The binding site on this phosphoglycolate phosphatase from Bdellovibrionales posed a problem of mixed chemistry. A helix offered exposed leucines and a methionine among polar side chains, and the loops on either side carried prolines and glutamates. A binder had to cover the greasy surface without stranding polar groups away from water.

Target sequence: MTNKKNLPLLIFDLDGTLIDSAADIHIALNLVLKKYNRAQVSLPTLITHIGDGLIKLVNDFFPEFELDSPELENLVNEFLDLYRDDYLTNHTSLYPGVYEFLSTYEGPKALVTNKNIHPTRRIFEHFKLDQLPWIDIIGGDSLPERKPSALPLLTVMQKIGYAPENTWMIGDGRPDMKSAIAAGCKKAAVHYGYSREDELAPYKPDLILQTFLDVKKLLG

Starting binder, a 64-residue minibinder: EEETELQRAFRGLSPKEILEVFLAVYKGMPPKLRPELLKIFAVYVATGDPDELARNMVALLERQ

The predicted pose of the binder on its target:
Amino acid sequence: MTNKKNLPLLIFDLDGTLIDSAADIHIALNLVLKKYNRAQVSLPTLITHIGDGLIKLVNDFFPEFELDSPELENLVNEFLDLYRDDYLTNHTSLYPGVYEFLSTYEGPKALVTNKNIHPTRRIFEHFKLDQLPWIDIIGGDSLPERKPSALPLLTVMQKIGYAPENTWMIGDGRPDMKSAIAAGCKKAAVHYGYSREDELAPYKPDLILQTFLDVKKLLG
Amino acid sequence: EEETELQRAFRGLSPKEILEVFLAVYKGMPPKLRPELLKIFAVYVATGDPDELARNMVALLERQ
């Protein structure tokens, strides 16, 4: 059903867009690295690896294993065990203005993240985001493809019949920009997240958000 | 008028049901064909024409 105010479909990334989660991810990653006698990774270095999903994140720091190897799978499961229960939300916060905007936005909204669906839902419950009306919540393991594939964005658009020209992908990473380009929708690049502005500039975002509340500029 | 069984089926389906059928086909497709199938879906999302979606999906499968 179309919104009477002709409000756009807003599709949000999670890490580096709605939540500042890098500190908790960093702690969990370094615990895994320490267990295997690997050098600790700095937070600034870790941040450059956020956005492509957990398997890729772990593989970046254990590059000797193939993506489908049992060794990598074990490491990913160890990370998930730590991150899921002990280090998921200890140092994670919403960016300023996120809950206020999401709780008052009357148009359709969806979440598309490369983070696994289970920790995503736990984070949503923690911040009471699960109580808001979402068209869909798509994790990195929810569909046959994740960002930078267009599939997650197209799935959301198709579900409610929204055209690409009335749809925004809002995210802080190259996968967000690439998936929006592949889906043909508008692109809002987040400047306060985990990618440097010069990494996103080549994708020619339609809008740049210096703070989250700049999202209101999409409306008007 | 060359109407396929898929075209007839899609006319009776909601957008959600069409998505479910599309994803089932997508998951069963050889990986090398998935990019082309995704382009077909992107065209459908932009045009809103389920007959076009069905025609293009059948045409792709018949090239197997």

All structures and binding effects described here came from computation rather than measurement. Residues numbered above 140 belong to the target, and those numbered up to 64 to the binder.

At the start, the binder's second helix laid Leu19, Leu23, Tyr26 and Lys27 across target Thr155, Leu151, Glu145 and Pro144. Its third helix, through residues 38 to 46, met Leu151, Leu154, Met157, Gln158 and Pro164. Each mutant was built on the running best and compared with it.

## Mutant 1: position 38

With Leu38Asn, the binder was predicted to outperform the starting design. In the third helix, Leu38 had packed against target Leu151, whereas Asn38 hydrogen-bonded to Ser149. Binder Arg34 also came to rest against Glu145. A small polar side chain may have suited this border between greasy and polar surface. The mutant became the running best.

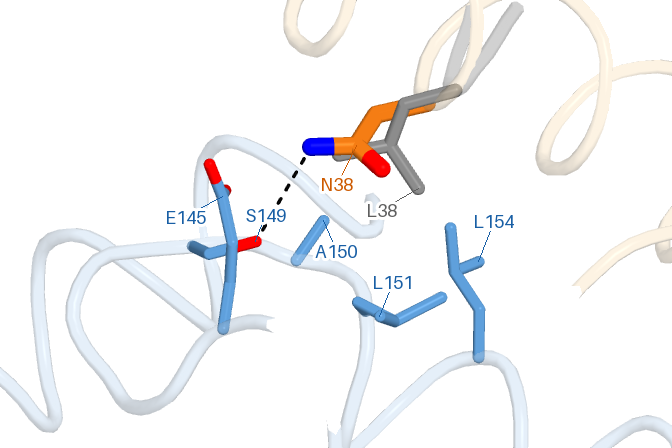
Leu38Asn near target Ser149, Leu151 and Leu154, with the old side chain gray, the new one orange and target residues blue. Here and below, any dashes link polar atoms that lie close in one sampled model; a bond that most other predictions lack is treated as absent in the text.

## Mutant 2: position 23

The computed verdict on Leu23His was reduced binding. From the second helix, Leu23 had covered target Leu143, Pro144 and Leu151. Histidine kept Leu143 and hydrogen-bonded to Thr155 but left the other two, while binder Phe41 picked up Leu151. In this setting, the new bond apparently did not repay the lost packing, and leucine stayed.

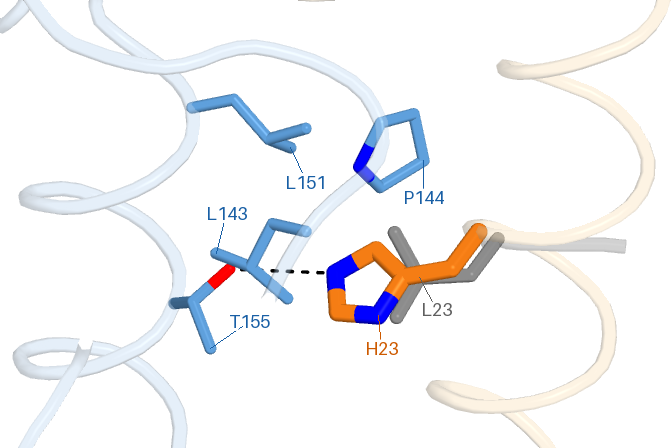
Leu23His beside target Leu143, Pro144, Leu151 and Thr155.

## Mutant 3: position 34

The Arg34Trp variant's predicted affinity decreased sharply. Arg34, in the third helix, had formed a salt bridge with target Glu145; with tryptophan, no reliable bound arrangement emerged. A bulky, uncharged indole was probably a poor partner for that carboxylate, and it was not kept.

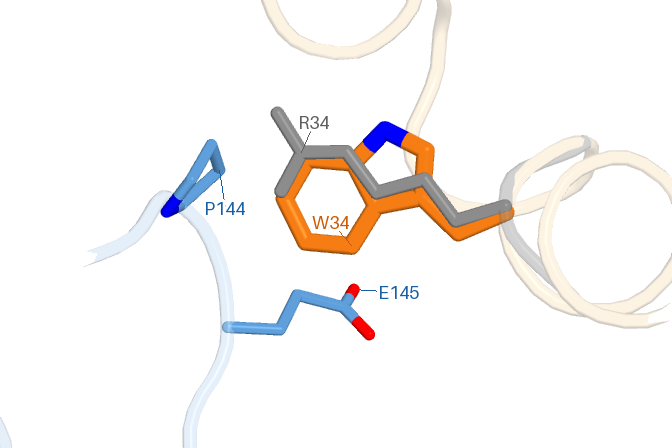
Arg34Trp, laid onto the earlier design's pose, near target Pro144 and Glu145.

## Mutant 4: position 16

When Lys16Gln was tried, modelled binding rose. Lys16, early in the second helix, had made no lasting contact, and glutamine only grazed target Lys159. So faint a contact explained little, although removing a positive charge near a target lysine may have eased repulsion. Gln16 was carried forward.

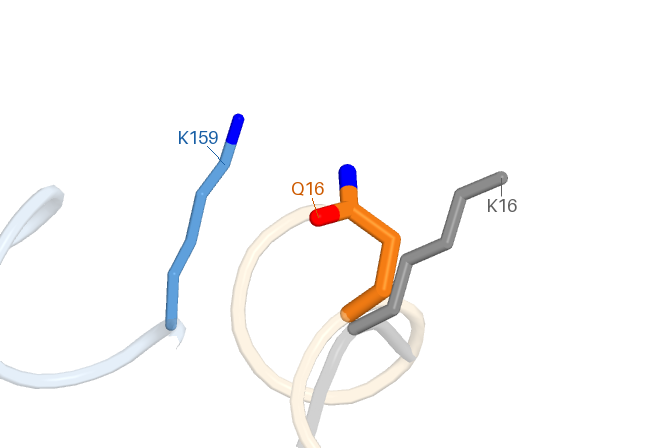
Lys16Gln near target Lys159.

## Mutant 5: positions 41, 45 and 46

The binder bearing Phe41Leu, Val45Ile and Ala46Arg was expected to engage the target more tightly than the running best. All three lay in the third helix. Leu41 retained phenylalanine's contacts with target Leu154 and Gln158 but gave up Thr155. Ile45, larger than valine, covered the same Leu154, Met157 and Gln158. Where alanine had held no steady contact, Arg46 lay against Pro164 and formed a salt bridge with Glu165.

Nearby, binder Asn38 traded its Ser149 hydrogen bond for packing on Leu154, which Ala42 no longer touched. Snugger packing and the new charge pair were both plausible contributors, but no substitution could be credited alone. All three entered the running best.

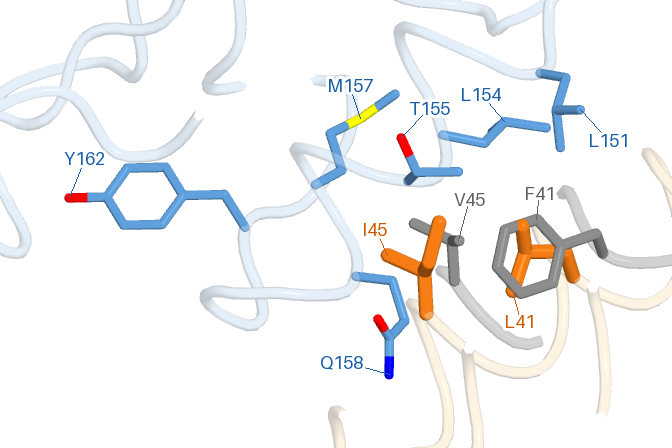
Val45Ile and Phe41Leu with target Leu154, Thr155, Met157 and Gln158.

## Mutant 6: position 23

Assessed on this newer background, Leu23His was predicted to perform like the running best. Leucine had been touching target Leu143 and Leu151; histidine touched Leu143, Pro144 and Thr155, again hydrogen-bonding to the threonine. Elsewhere, binder Pro15 lost its backbone hydrogen bond to Gln158, Leu19 left Thr155, and Arg46 left Pro164. Gains and losses seemed to cancel, so histidine's cost appeared to depend on its surroundings. Leu23 remained.

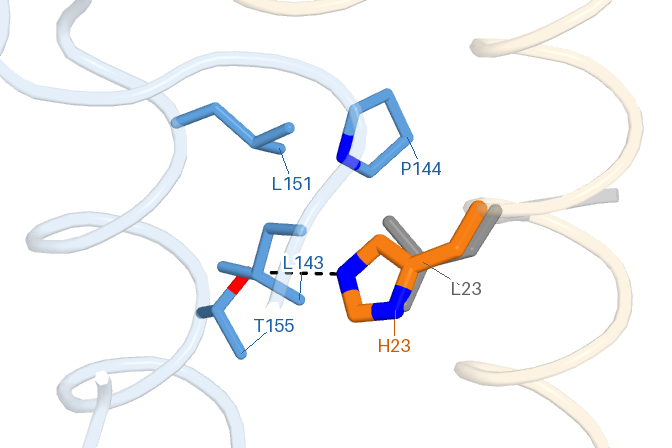
Leu23His among target Leu143, Pro144, Leu151 and Thr155.

## Mutant 7: positions 23, 27 and 59

For Leu23His, Lys27Arg and Ala59Glu together, the modelled verdict was essentially unchanged binding. His23 made the same contacts as in the previous mutant while also preserving target Leu151, yet Pro15, Leu19 and Arg46 suffered the same losses. Arg27 rested on Pro144 as lysine had, and position 59 had no steady contact before or after. None of these was adopted.

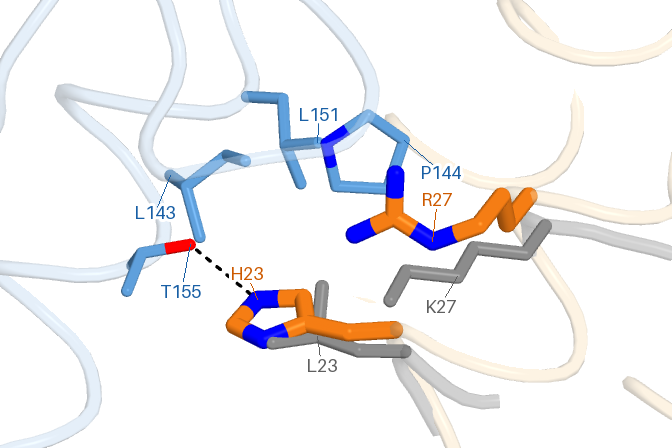
Leu23His and Lys27Arg near target Leu143, Pro144, Leu151 and Thr155.

## Mutant 8: positions 16, 26 and 41

With Gln16Lys, Tyr26Phe and Leu41Tyr, predicted affinity decreased greatly, and the binder could not be placed with confidence. The first substitution undid an earlier gain. The second removed the hydroxyl from Tyr26, which had hydrogen-bonded to target Glu145 while packing on Pro144 and Leu151. The third put a large, polar-tipped ring where leucine had met Leu154 and Gln158. Any might have contributed, and all were discarded.

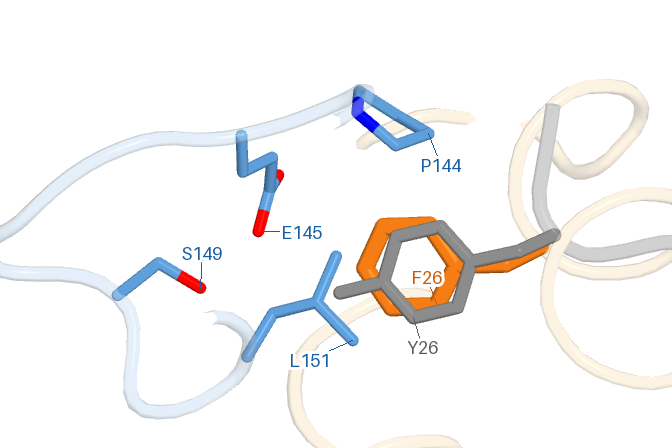
Tyr26Phe beside target Pro144, Glu145, Ser149 and Leu151.

## Mutant 9: position 27

Lys27Arg was tried alone, and computed binding held steady. Both side chains reached from the second helix to target Pro144. Each has a long aliphatic stem and a positive tip, which probably made them interchangeable against a proline ring. Lysine was retained.

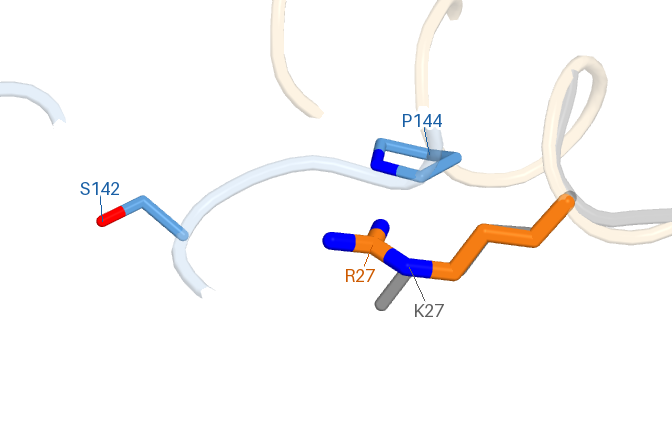
Lys27Arg near target Ser142 and Pro144.

## Mutant 10: position 29

The binder bearing Met29Ala was predicted to engage the target far less tightly, and no dependable complex was obtained. Met29 sat in the loop between the second and third helices without a steady target contact, so the interface contacts offered no explanation. It may have braced those helices from within the binder. Methionine stayed.

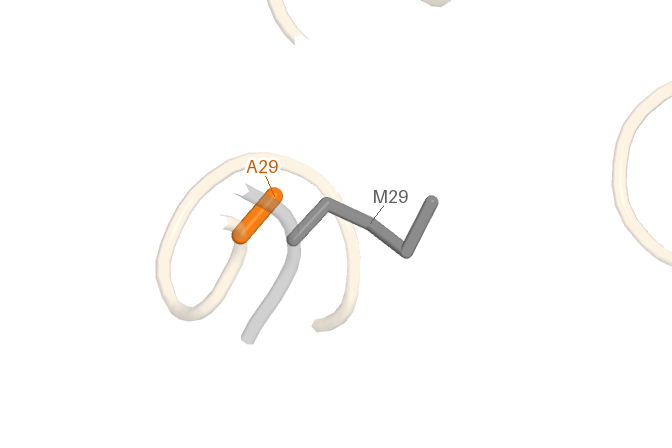
Met29Ala, with no target residue close enough to be drawn.

## Mutant 11: position 34

Arg34Asn was assessed next, and the modelled binder performed like the running best. Asparagine still lay against target Glu145, replacing arginine's salt bridge with a hydrogen bond. A neutral donor could apparently stand in for the positive charge, but with no gain, Arg34 remained.

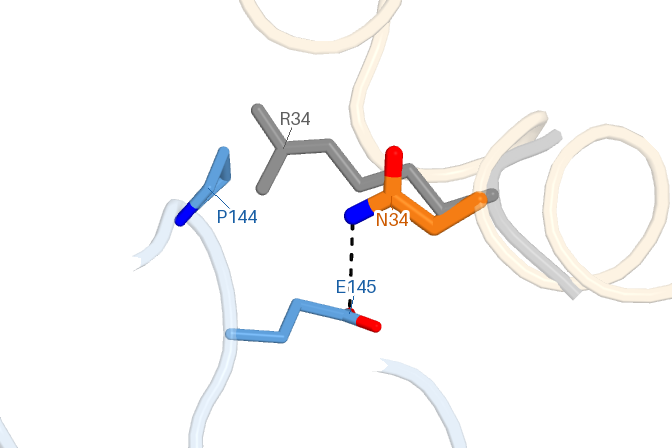
Arg34Asn beside target Pro144 and Glu145.

## Mutant 12: position 59

The predicted verdict on Ala59Glu alone was unchanged binding. Neither alanine nor glutamate at this fourth-helix position made steady contact with the target, so the added charge presumably had little to act on. It was not carried forward.

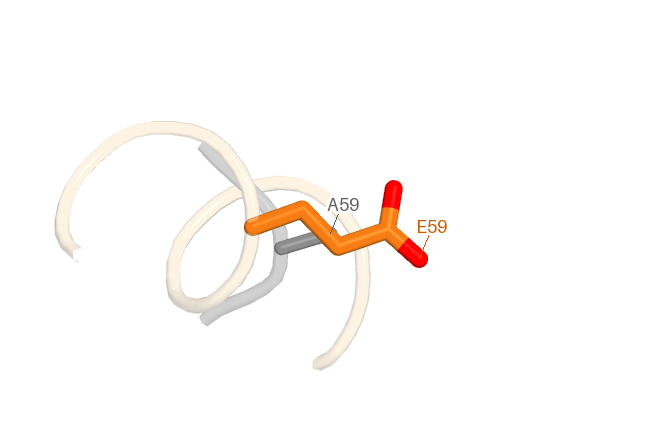
Ala59Glu, with no target residue within drawing range.

## Mutant 13: position 22

The Phe22Arg variant's computed affinity fell steeply. Phe22, in the second helix, had only brushed target Leu151, yet arginine left the binder without a credible docking position. That light contact hardly accounted for the loss. A charge may have been costly beside the greasy patch, or the ring may have supported the binder's core. Phe22 was kept.

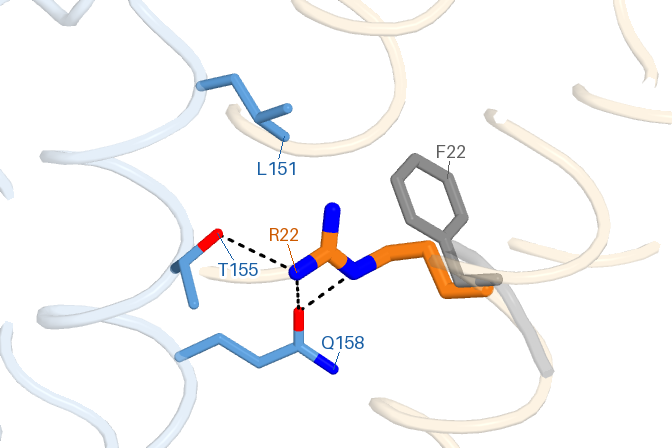
Phe22Arg near target Leu151, Thr155 and Gln158.

## Mutant 14: positions 15, 26 and 45

When Pro15Arg, Tyr26Ile and Ile45His were tried together, predicted binding dropped a long way, and the complex became uncertain. Pro15 had made a backbone hydrogen bond to target Gln158, and arginine would have loosened that backbone. Isoleucine lacked the ring and hydroxyl that Tyr26 had offered to Pro144, Glu145 and Leu151. Histidine brought polarity where Ile45 had covered Leu154 and Met157. Their effects could not be separated, and none was retained.

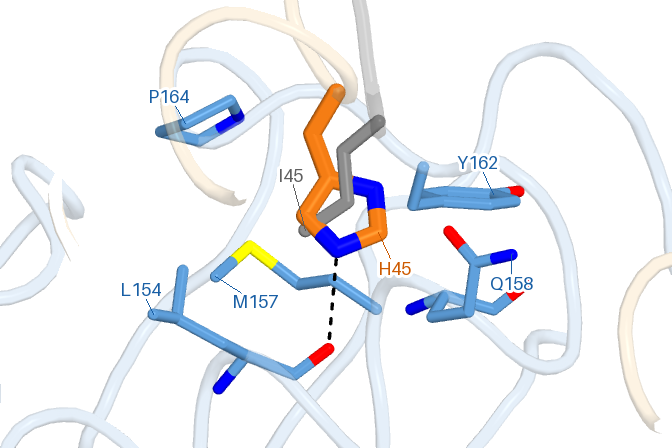
Ile45His with target Leu154, Met157, Gln158, Tyr162 and Pro164.

## Mutant 15: position 34

The binder bearing Arg34Gln was expected to hold the target less tightly than the running best. Glutamine touched target Glu145 but formed neither arginine's salt bridge nor asparagine's hydrogen bond. The comparison suggested that this position needed a polar bond to the carboxylate, which the longer amide was not placed to make. Arginine stayed.

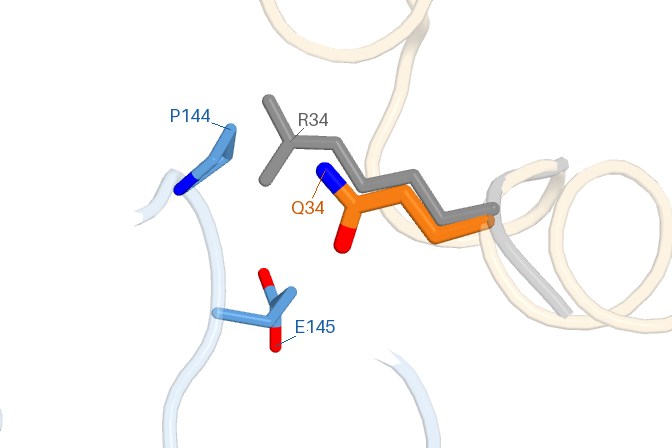
Arg34Gln beside target Pro144 and Glu145.

## Mutant 16: positions 26, 45 and 46

With Tyr26His, Ile45Val and Arg46Phe, the binder was predicted to underperform the running best by a wide margin. His26 reproduced tyrosine's contacts, including the hydrogen bond to target Glu145. The shorter Val45 lost Leu154, and Phe46 lost both Pro164 and the Glu165 salt bridge.

Binder Arg34 also lost its salt bridge, while Asn38 moved from Leu154 to hydrogen-bond with Glu145, and Ala42 regained Leu154. Losing the charge pairs at both ends of the site was a plausible cause, though no substitution was tested alone. The set was dropped.

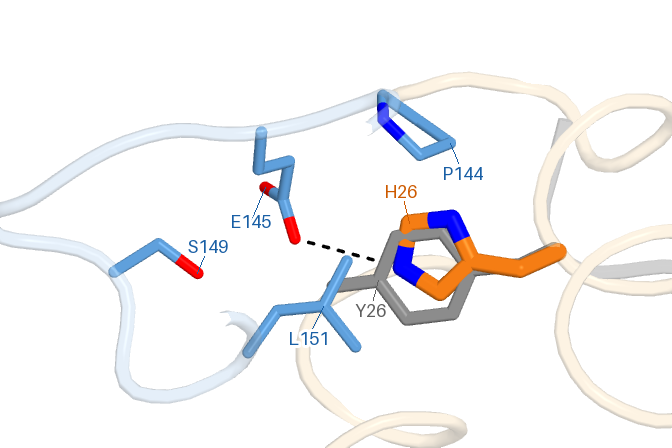
Tyr26His beside target Pro144, Glu145, Ser149 and Leu151.

## Mutant 17: position 38

The computed verdict on Asn38Asp was unchanged binding. Aspartate packed on target Leu154 as the similarly shaped asparagine had. Binder Tyr26 lost its hydrogen bond to Glu145, which hinted that this bond was dispensable here. Asn38 remained.

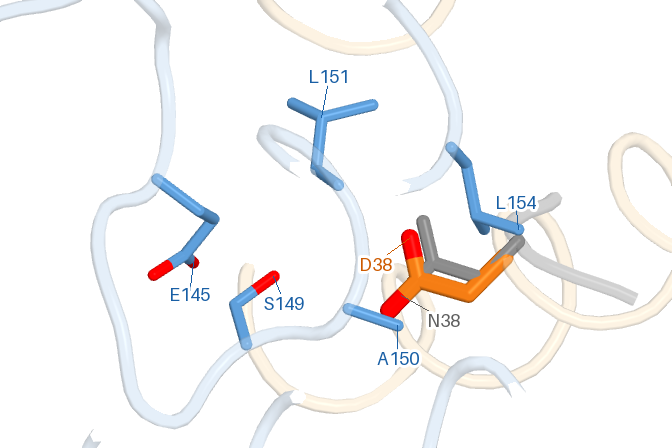
Asn38Asp near target Glu145, Ser149, Leu151 and Leu154.

## What the target wanted

The overall best was mutant 5, carrying Lys16Gln, Leu38Asn, Phe41Leu, Val45Ile and Ala46Arg. It was predicted to bind far better than the start, through a confidently modelled interface.

Final binder: EEETELQRAFRGLSPQEILEVFLAVYKGMPPKLRPELNKILAVYIRTGDPDELARNMVALLERQ

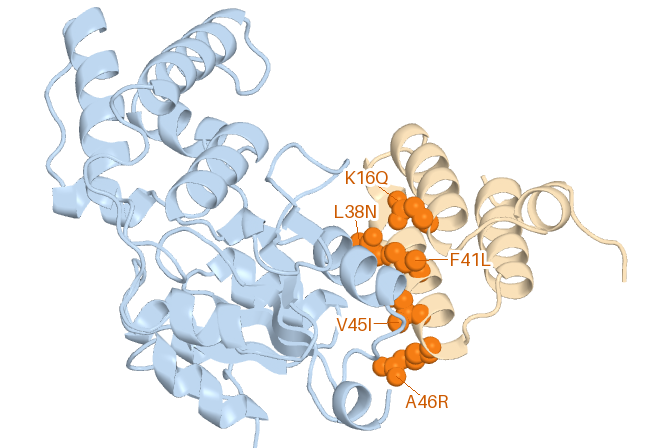
The whole final complex, with the target pale blue, the binder pale orange and side chains that differ from the start as orange spheres.

The predictions favored a greasy center with polar partners at its edges. Leu19, Leu23 and Tyr26 covered the surface around target Thr155, Leu151 and Pro144, with lysine or arginine serving at 27. Aliphatic Leu41 and Ile45 covered Leu154 and, with Tyr44 and the Pro15 backbone, met Gln158. At the edges, the favored designs offered Glu145 a bonding partner at 34, arginine or asparagine, and paired Glu165 with Arg46, although Arg46 and the residues at 41 and 45 were only judged in groups. Position 38 suited a small polar side chain, and position 16 preferred glutamine to lysine.

The predictions argued against tryptophan or glutamine at 34, and histidine at 23 at best broke even. Replacing Tyr26 always accompanied a large predicted loss, though never as a lone change. Arginine at 22 and alanine at 29 were also to be avoided, even though Phe22 and Met29 had little or no contact with the target.